Designing a minibinder against a Bdellovibrionota DUF4878 domain protein

This site poses a problem of mixed chemistry. It is mostly β-strand surface, where greasy side chains lie among polar groups and charges of both signs, so a binder has to cover the former without stranding the latter. The target is a DUF4878 domain-containing protein from Bdellovibrionota, possibly a single domain of it. All structures and binding effects described here are computed, not measured.

Target sequence: MKLNLLVIMFLSLSFGCTKKMGPEESLREFVRLSINGKMDKSTLLDSTTGNLKNELDALDEDQMSKYLKVEGASRDSFRVNLNNCQPTICFLTYTLKYEQSSNGAKSFDVELKKMAELRLVEEKWLLADITDIKTYYQAEQPIEP

Starting binder, 68 residues: DVVEQLEFEVPYGGRRRTVTFYRYADGSAEVVISDGDPLRPLKQQAIADELRDEFDLPDDVEFEFIAQ

In silico complex, binder last:
């Protein structure tokens, strides 16, 4: 009798879990939290696995605070350019653009092209690694005459 | 003769491995990975697809991946 209740509760949990986020949706949410300064340490570690989680878990408080973006960018855009996926592992190449202002006098555009490795762990797509492919840290302005 | 080149680093257990793309005048393409361990096939495919997109290469360009 008591075993049947546990099985029923287990099945109820399965019915309560509707659509799960795919790998692209999971990456987009991770990036959004980071850019908006809404990522905290607990969420960061819960969203990561493998090599990336180990590296983040090893950071001290000062290193972690620098890793977490407190002040996000304005006018951000995120695009997955390419995907190479198998049932439990995906490589997503993406572009992240945002404007970063300091001093209020000048701003510059940041454009990052990165490759994320995501792994399916307990029905969630977690980030296992990030590769920086290309980075621009300066304003994208035409060359002056 | 090398006509295009791109270098980036791949994280590996707290260190970084260098990945260098070369394109040659005869149209062939090559990716050299430091540290001797080859990348997994799916990651190689992802890198090749990215490089084809970045440099507007034909879909039939084959990449030779070389671990040093």
């Amino acid at each position: 009798m008591k075993l049947n209740l546990l099985v029923i509760m287990f099945l109820s949990l399965s019915f309560g879990c509707t659509k799960k986020m795919g790998p692209e949706e999971s990456l987009r949410e991770f990036v959004r939290l980071s850019i908006n300064g809404k990522m905290d340490k607990s969420t960061l570690l819960d969203s990561t696995t493998g090599n990336l989680k180990n590296e983040l878990d090893a950071l001290d408080e000062d290193q972690m605070s620098k890793y977490l973006k407190v002040e996000g960018a304005s006018r951000d855009s995120f695009r997955v350019n390419l995907n190479n996926c198998q049932p439990t592992i995906c490589f997503l190449t993406y572009t992240l653009k945002y404007e970063q202002s300091s001093n209020g006098a000048k701003s510059f555009d940041v454009e990052l092209k990165k490759m994320a490795e995501l792994r399916l762990v307990e029905e969630k797509w977690l980030l296992a690694d990030i590769t920086d492919i290309k980075t621009y840290y300066q304003a994208e302005q035409p060359i002056e005459p | 003769d090398v006509v295009e080149q791109l270098e980036f680093e791949v994280p590996y257990g707290g260190r970084r491995r260098t990945v260098t793309f070369y394109r040659y005048a005869d149209g062939s393409a090559e990716v050299v990975i430091s540290d001797g361990d080859p990348l997994r096939p799916l990651k190689q495919q992802a890198i090749a697809d990215e490089l084809r997109d970045e440099f507007d290469l034909p879909d039939d360009v084959e990449f030779e991946f070389i671990a040093q």

In the starting model, the binder's helix lies across target Asn84, Phe91 and Met115 and reaches Lys113 and Lys134, while its first strand rests on target Thr131 and Ile133. Each candidate carries mutations in the binder and is compared with the baseline, the best design so far.

With G13A + E50Q, predicted binding drops sharply. Binder Gly13 is a loop residue that grazes target Asn51 and Glu55, while Glu50, on the helix, forms a salt bridge with target Lys113. Glutamine removes that charge, but the candidate yields no reliable complex, so neither mutation can be singled out.

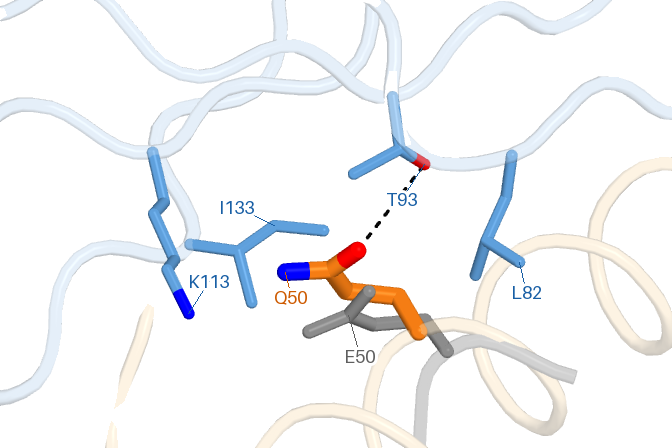
E50Q near target Leu82, Thr93, Lys113 and Ile133, with the old side chain in gray, the new one in orange and target residues in blue. Only one of the repeated predictions is pictured each time, with dashes for its possible hydrogen bonds; a bond that most other predictions lack is treated as absent in the text.

K43I + E54R seems, in the model, to hurt binding badly. On the binder's helix, Lys43 lies against target Phe91, and Glu54 pairs with target Lys113 and Lys134. Arginine would put a positive charge beside those lysines, a plausible source of repulsion, though there is no dependable pose to check.

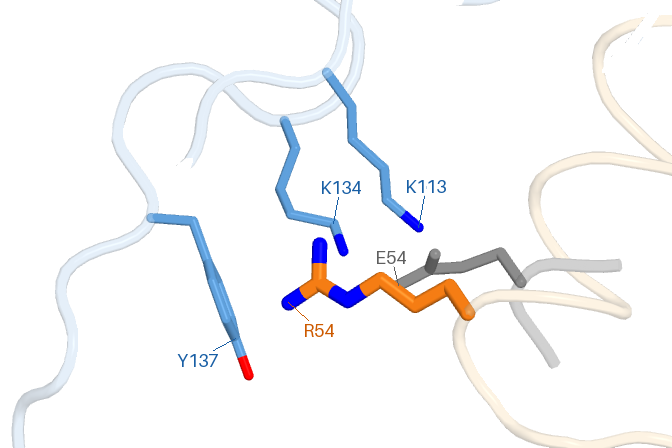
E54R with target Lys113, Lys134 and Tyr137.

Given G13Y + L42K, the model expects diminished binding. The tyrosine only brushes the target, as the glycine did. On the helix, Lys42 keeps leucine's contacts with target Gln86 and Phe91 but leaves Asn84, and binder Gln45 loses its hydrogen bond to that asparagine.

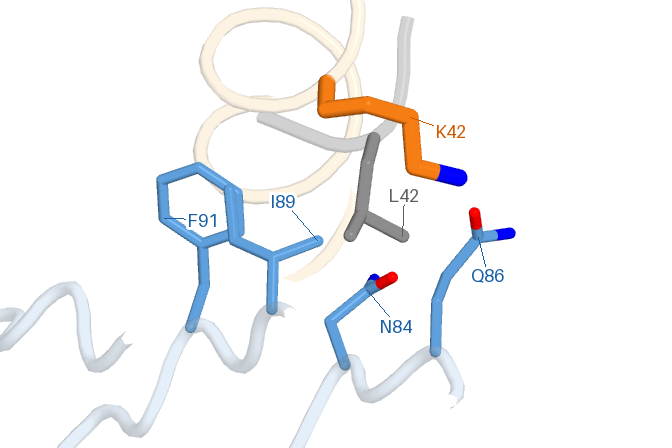
L42K with target Asn84, Gln86, Ile89 and Phe91.

With G13N + Q45F in place, the target is predicted to be engaged less well than by the baseline. Binder Asn13 gains a backbone hydrogen bond to target Asn51, but Phe45 cannot replace the helix glutamine's hydrogen bond to target Asn84 and hardly reaches it. The trade may be a poor one.

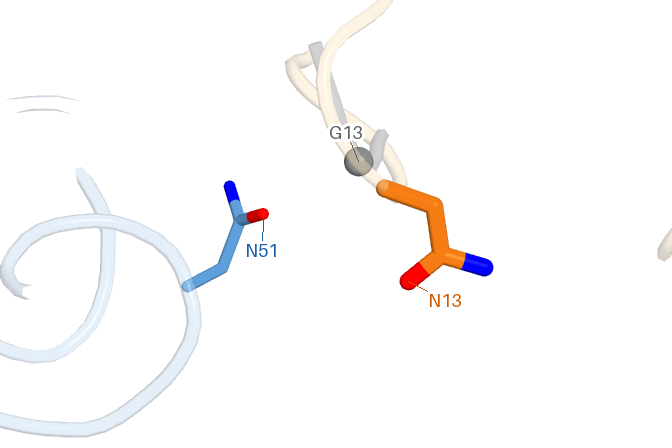
G13N beside target Asn51.

Introduced into the baseline, A46K produces a large predicted loss in binding. Binder Ala46 points from the helix into target Asn84, Phe91 and Met115, and with lysine there the model finds no convincing pose. A long, charged side chain probably cannot fit this close, partly hydrophobic spot.

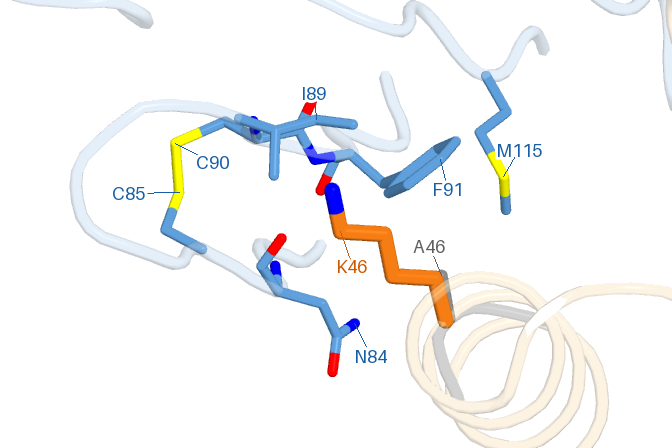
A46K laid onto the earlier design's pose, near target Asn84, Phe91 and Met115.

With F8V + Q45H, binding falls steeply, per the model. Binder Phe8 covers target Thr131 and Ile133 from the first strand, and valine offers much less surface. Histidine may also disturb the hydrogen bond to target Asn84. No trustworthy complex emerges to separate these possibilities.

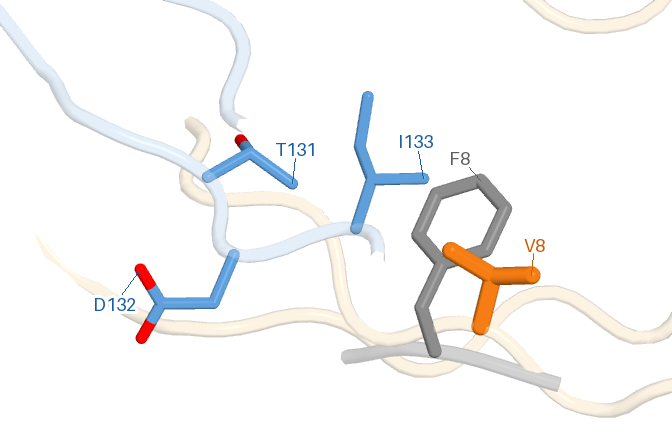
F8V laid onto the earlier design's pose, with target Thr131, Asp132 and Ile133.

R23Y + L42E seems to help predicted binding, and this candidate becomes the baseline. Binder position 23, on the second strand, has no lasting target contact before or after. Glu42 keeps only target Phe91 among leucine's partners, and Gln45 again loses its hydrogen bond, but binder Lys43 gains a salt bridge with target Asp129. That bridge may contribute, although the contacts do not clearly account for the gain.

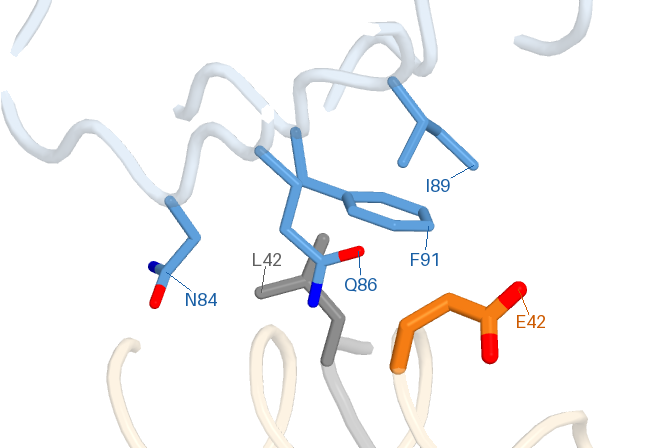
L42E with target Asn84, Gln86, Ile89 and Phe91.

Given E7W + R40D, the model expects weaker binding. Binder position 7, on the first strand, skims target Ile133 with either side chain. The loop residue Arg40 pairs with target Glu117, despite the nearby Arg119, whereas aspartate makes no stable contact. The binder's Lys43 bridge disappears too, and these losses may outweigh a new backbone hydrogen bond from its Gly14 to target Asn51.

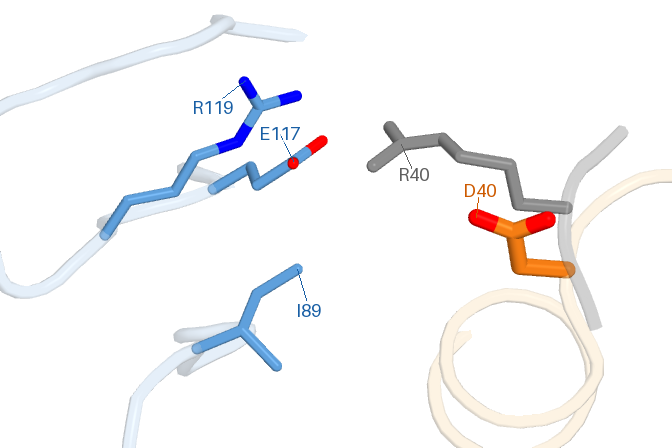
R40D with target Ile89, Glu117 and Arg119.

With A46H + E50A in place, modelled binding is poorer than the baseline's. Binder His46 keeps alanine's contacts, reaches target Leu82 and Leu92, and hydrogen bonds to Asn84 and Thr93. Binder Ala50 gives up target Lys113, which pairs with the binder's Asp53 instead. The histidine's richer contacts do not make a better candidate, perhaps because its bulk crowds the helix.

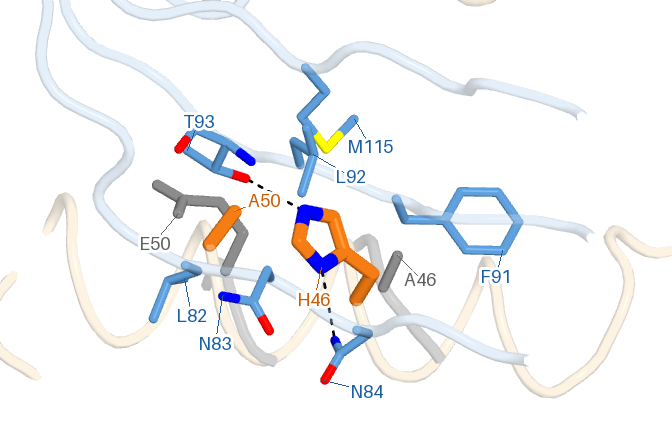
A46H + E50A with target Leu82, Asn84, Phe91, Thr93 and Met115.

Added to the baseline, Y24R + E50A produces a predicted gain in binding, and both mutations are kept. Binder position 24, on the second strand, makes no persistent target contact either way. Ala50 stays on target Thr93, and Asp53 again takes over the bridge to Lys113. Binder Leu6 now packs against target Ile133, and Lys43 against Met115. The smaller residue may let the helix settle, though Y24R could contribute indirectly. The result also points to His46 as the previous candidate's liability.

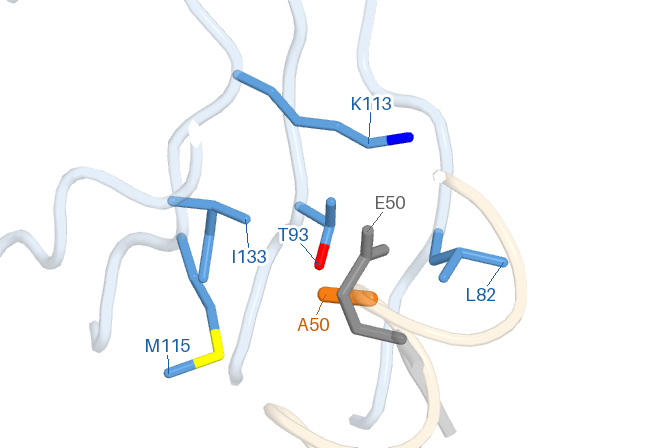
E50A with target Leu82, Thr93, Lys113, Met115 and Ile133.

With L6R + E54Q, computed binding drops sharply. Binder Leu6 lies against target Ile133 and Lys134 from the first strand, while arginine scarcely meets them. Gln54 hydrogen bonds to target Lys113 but loses glutamate's salt bridge and its contacts with Lys134 and Tyr136. Both changes plausibly loosen the same positively charged corner.

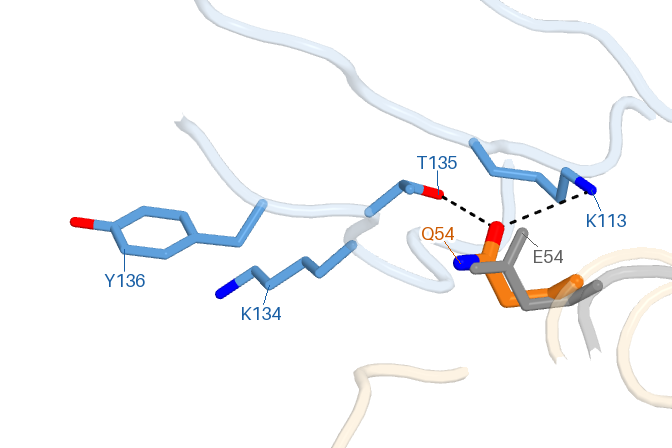
E54Q with target Lys113, Lys134, Thr135 and Tyr136.

I47W + D49Y appears far worse for predicted binding. On the helix, Trp47 keeps isoleucine's contact with target Met115 and adds Thr131, while Tyr49 rests on target Asn84 without aspartate's hydrogen bond. Binder Lys43 gains a bridge to target Glu117, but it and Ala46 leave Met115, and Pro11 leaves Thr131. The large rings seem to push neighboring residues off the surface.

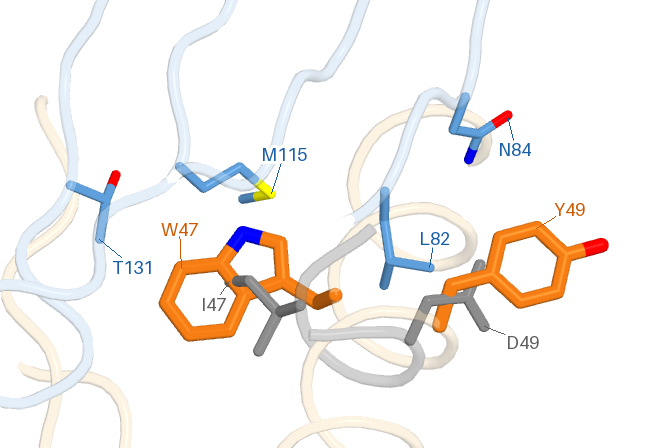
I47W + D49Y with target Leu82, Asn84, Met115 and Thr131.

Given P11A + G14L, the model expects essentially unaltered binding, and the baseline stands. On the first strand, alanine gives up most of proline's packing on target Ile130 and Thr131. In the loop, Leu14 reaches target Glu55, Leu56, Leu59 and Tyr67, and binder Glu9 forms a backbone hydrogen bond with target Asp132, although their like charges come close. Gains and losses may cancel.

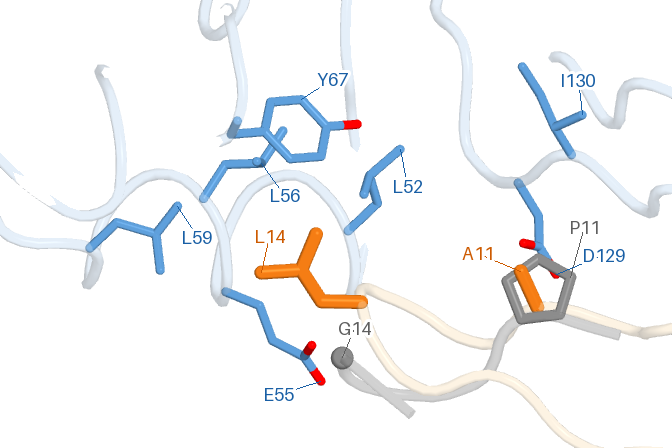
P11A + G14L, with the old binder laid onto the new pose, near target Glu55, Leu56, Leu59, Tyr67 and Ile130.

With L6M + E54W in place, predicted engagement of the target is much worse than the baseline's. Binder Met6 preserves leucine's contacts. Trp54 still lies against target Lys113, Lys134 and Tyr136, but lacks the salt bridge and hydrogen bond. As with arginine and glutamine here, the missing negative charge is the likely problem.

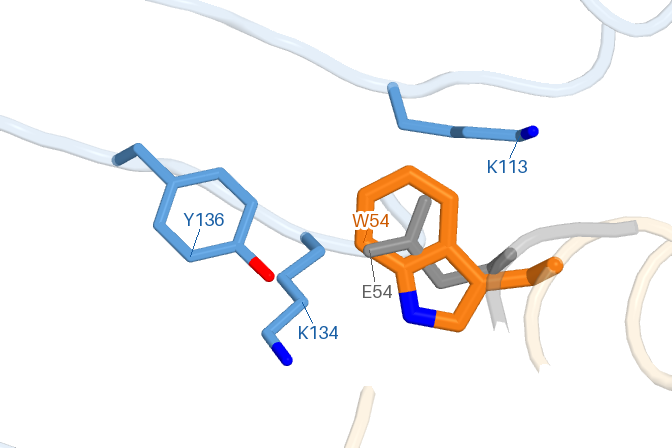
E54W with target Lys113, Lys134 and Tyr136.

Introduced alone, K43F produces a gain in predicted binding and joins the baseline. Binder Phe43 contacts target Phe91 and Met115, as lysine did, but gives up the bridge to Asp129. Binder Pro11 also leaves target Ile130, and Ile47 leaves Met115. An aromatic ring probably suits this hydrophobic patch well enough to outweigh those losses.

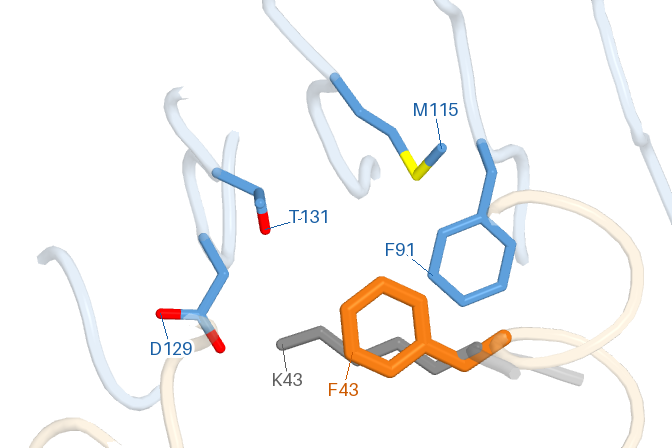
K43F with target Phe91, Met115, Asp129 and Thr131.

With R16Y + F55Q, binding declines, per the model. From the second strand, binder Arg16 forms a salt bridge with target Glu55 and a hydrogen bond to the backbone of Ile130, and tyrosine keeps neither. On the binder's helix, Phe55 only grazes target Lys134, and glutamine loses even that. The arginine seems the larger loss, though F55Q could also affect the fold.

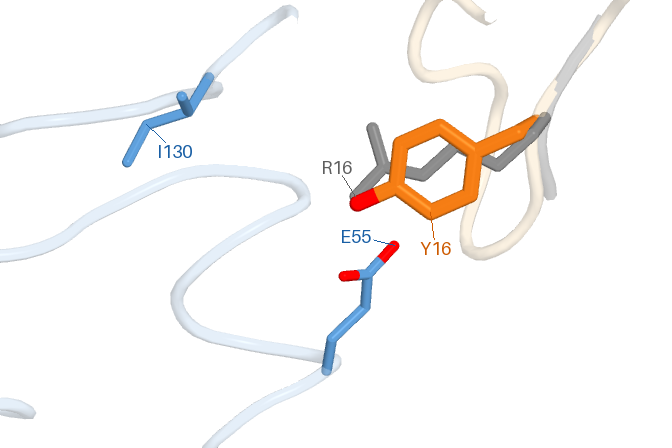
R16Y with target Glu55 and Ile130.

D37E + F43K seems to hurt modelled binding. The binder's loop position 37 has no consistent target contact with either acid. Restoring Lys43 brings back the bridge to target Asp129 and the packing lost by binder Pro11 and Ile47, so the decline supports the preference for phenylalanine.

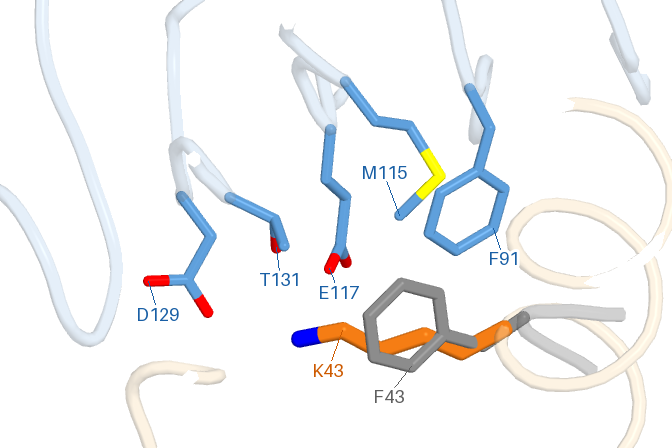
F43K with target Phe91, Met115, Glu117, Asp129 and Thr131.

Given E9R, the model expects about the same binding, and the mutation is not kept. On the binder's first strand, both side chains make only glancing contact with target Thr131 and Asp132, which may be why reversing the charge matters so little.

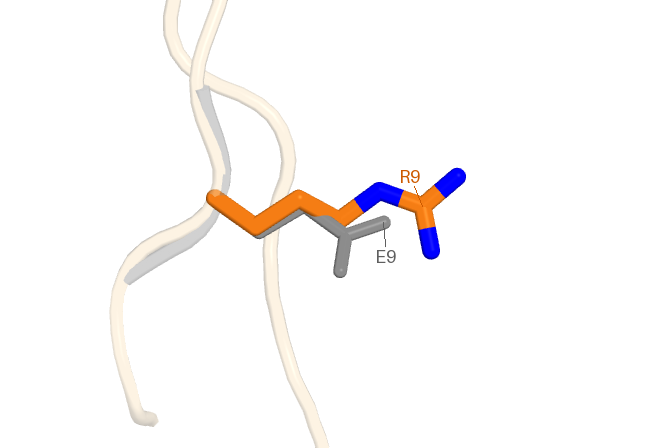
E9R, with no target residue close enough to be drawn.

The best design overall carries R23Y + Y24R + L42E + K43F + E50A. It is predicted to bind far better than the starting binder, with a confidently modelled interface.

Final binder: DVVEQLEFEVPYGGRRRTVTFYYRADGSAEVVISDGDPLRPEFQQAIADALRDEFDLPDDVEFEFIAQ

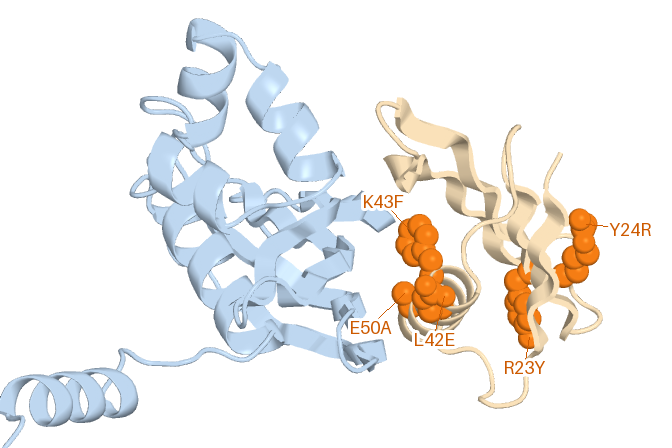
The whole final complex, with the target in pale blue, the binder in pale orange and side chains that differ from the start as orange spheres.

The predictions favor a binder helix that fits closely over target Phe91 and Met115, with an aromatic residue at position 43 and a small one at 46. Alanine at 50 fits against target Thr93, with binder Asp53 taking on Lys113. Binder Glu54 appears especially important for target Lys113, Lys134 and Tyr136, although it is never mutated alone. Alongside, the favored design has hydrophobic Leu6, Phe8 and Pro11 along the target's Thr131 and Ile133 strand, Asp49 bonded to target Asn84, and Arg16 and Arg40 paired with target Glu55 and Glu117.

The predictions disfavor bulk or positive charge at binder position 46, large rings at 47 and 49 together, loss of the acid at 54, and removal of either of those arginines. Added contacts alone are a poor guide, and matching each side chain's size and chemistry to the patch beneath it appears to count for more.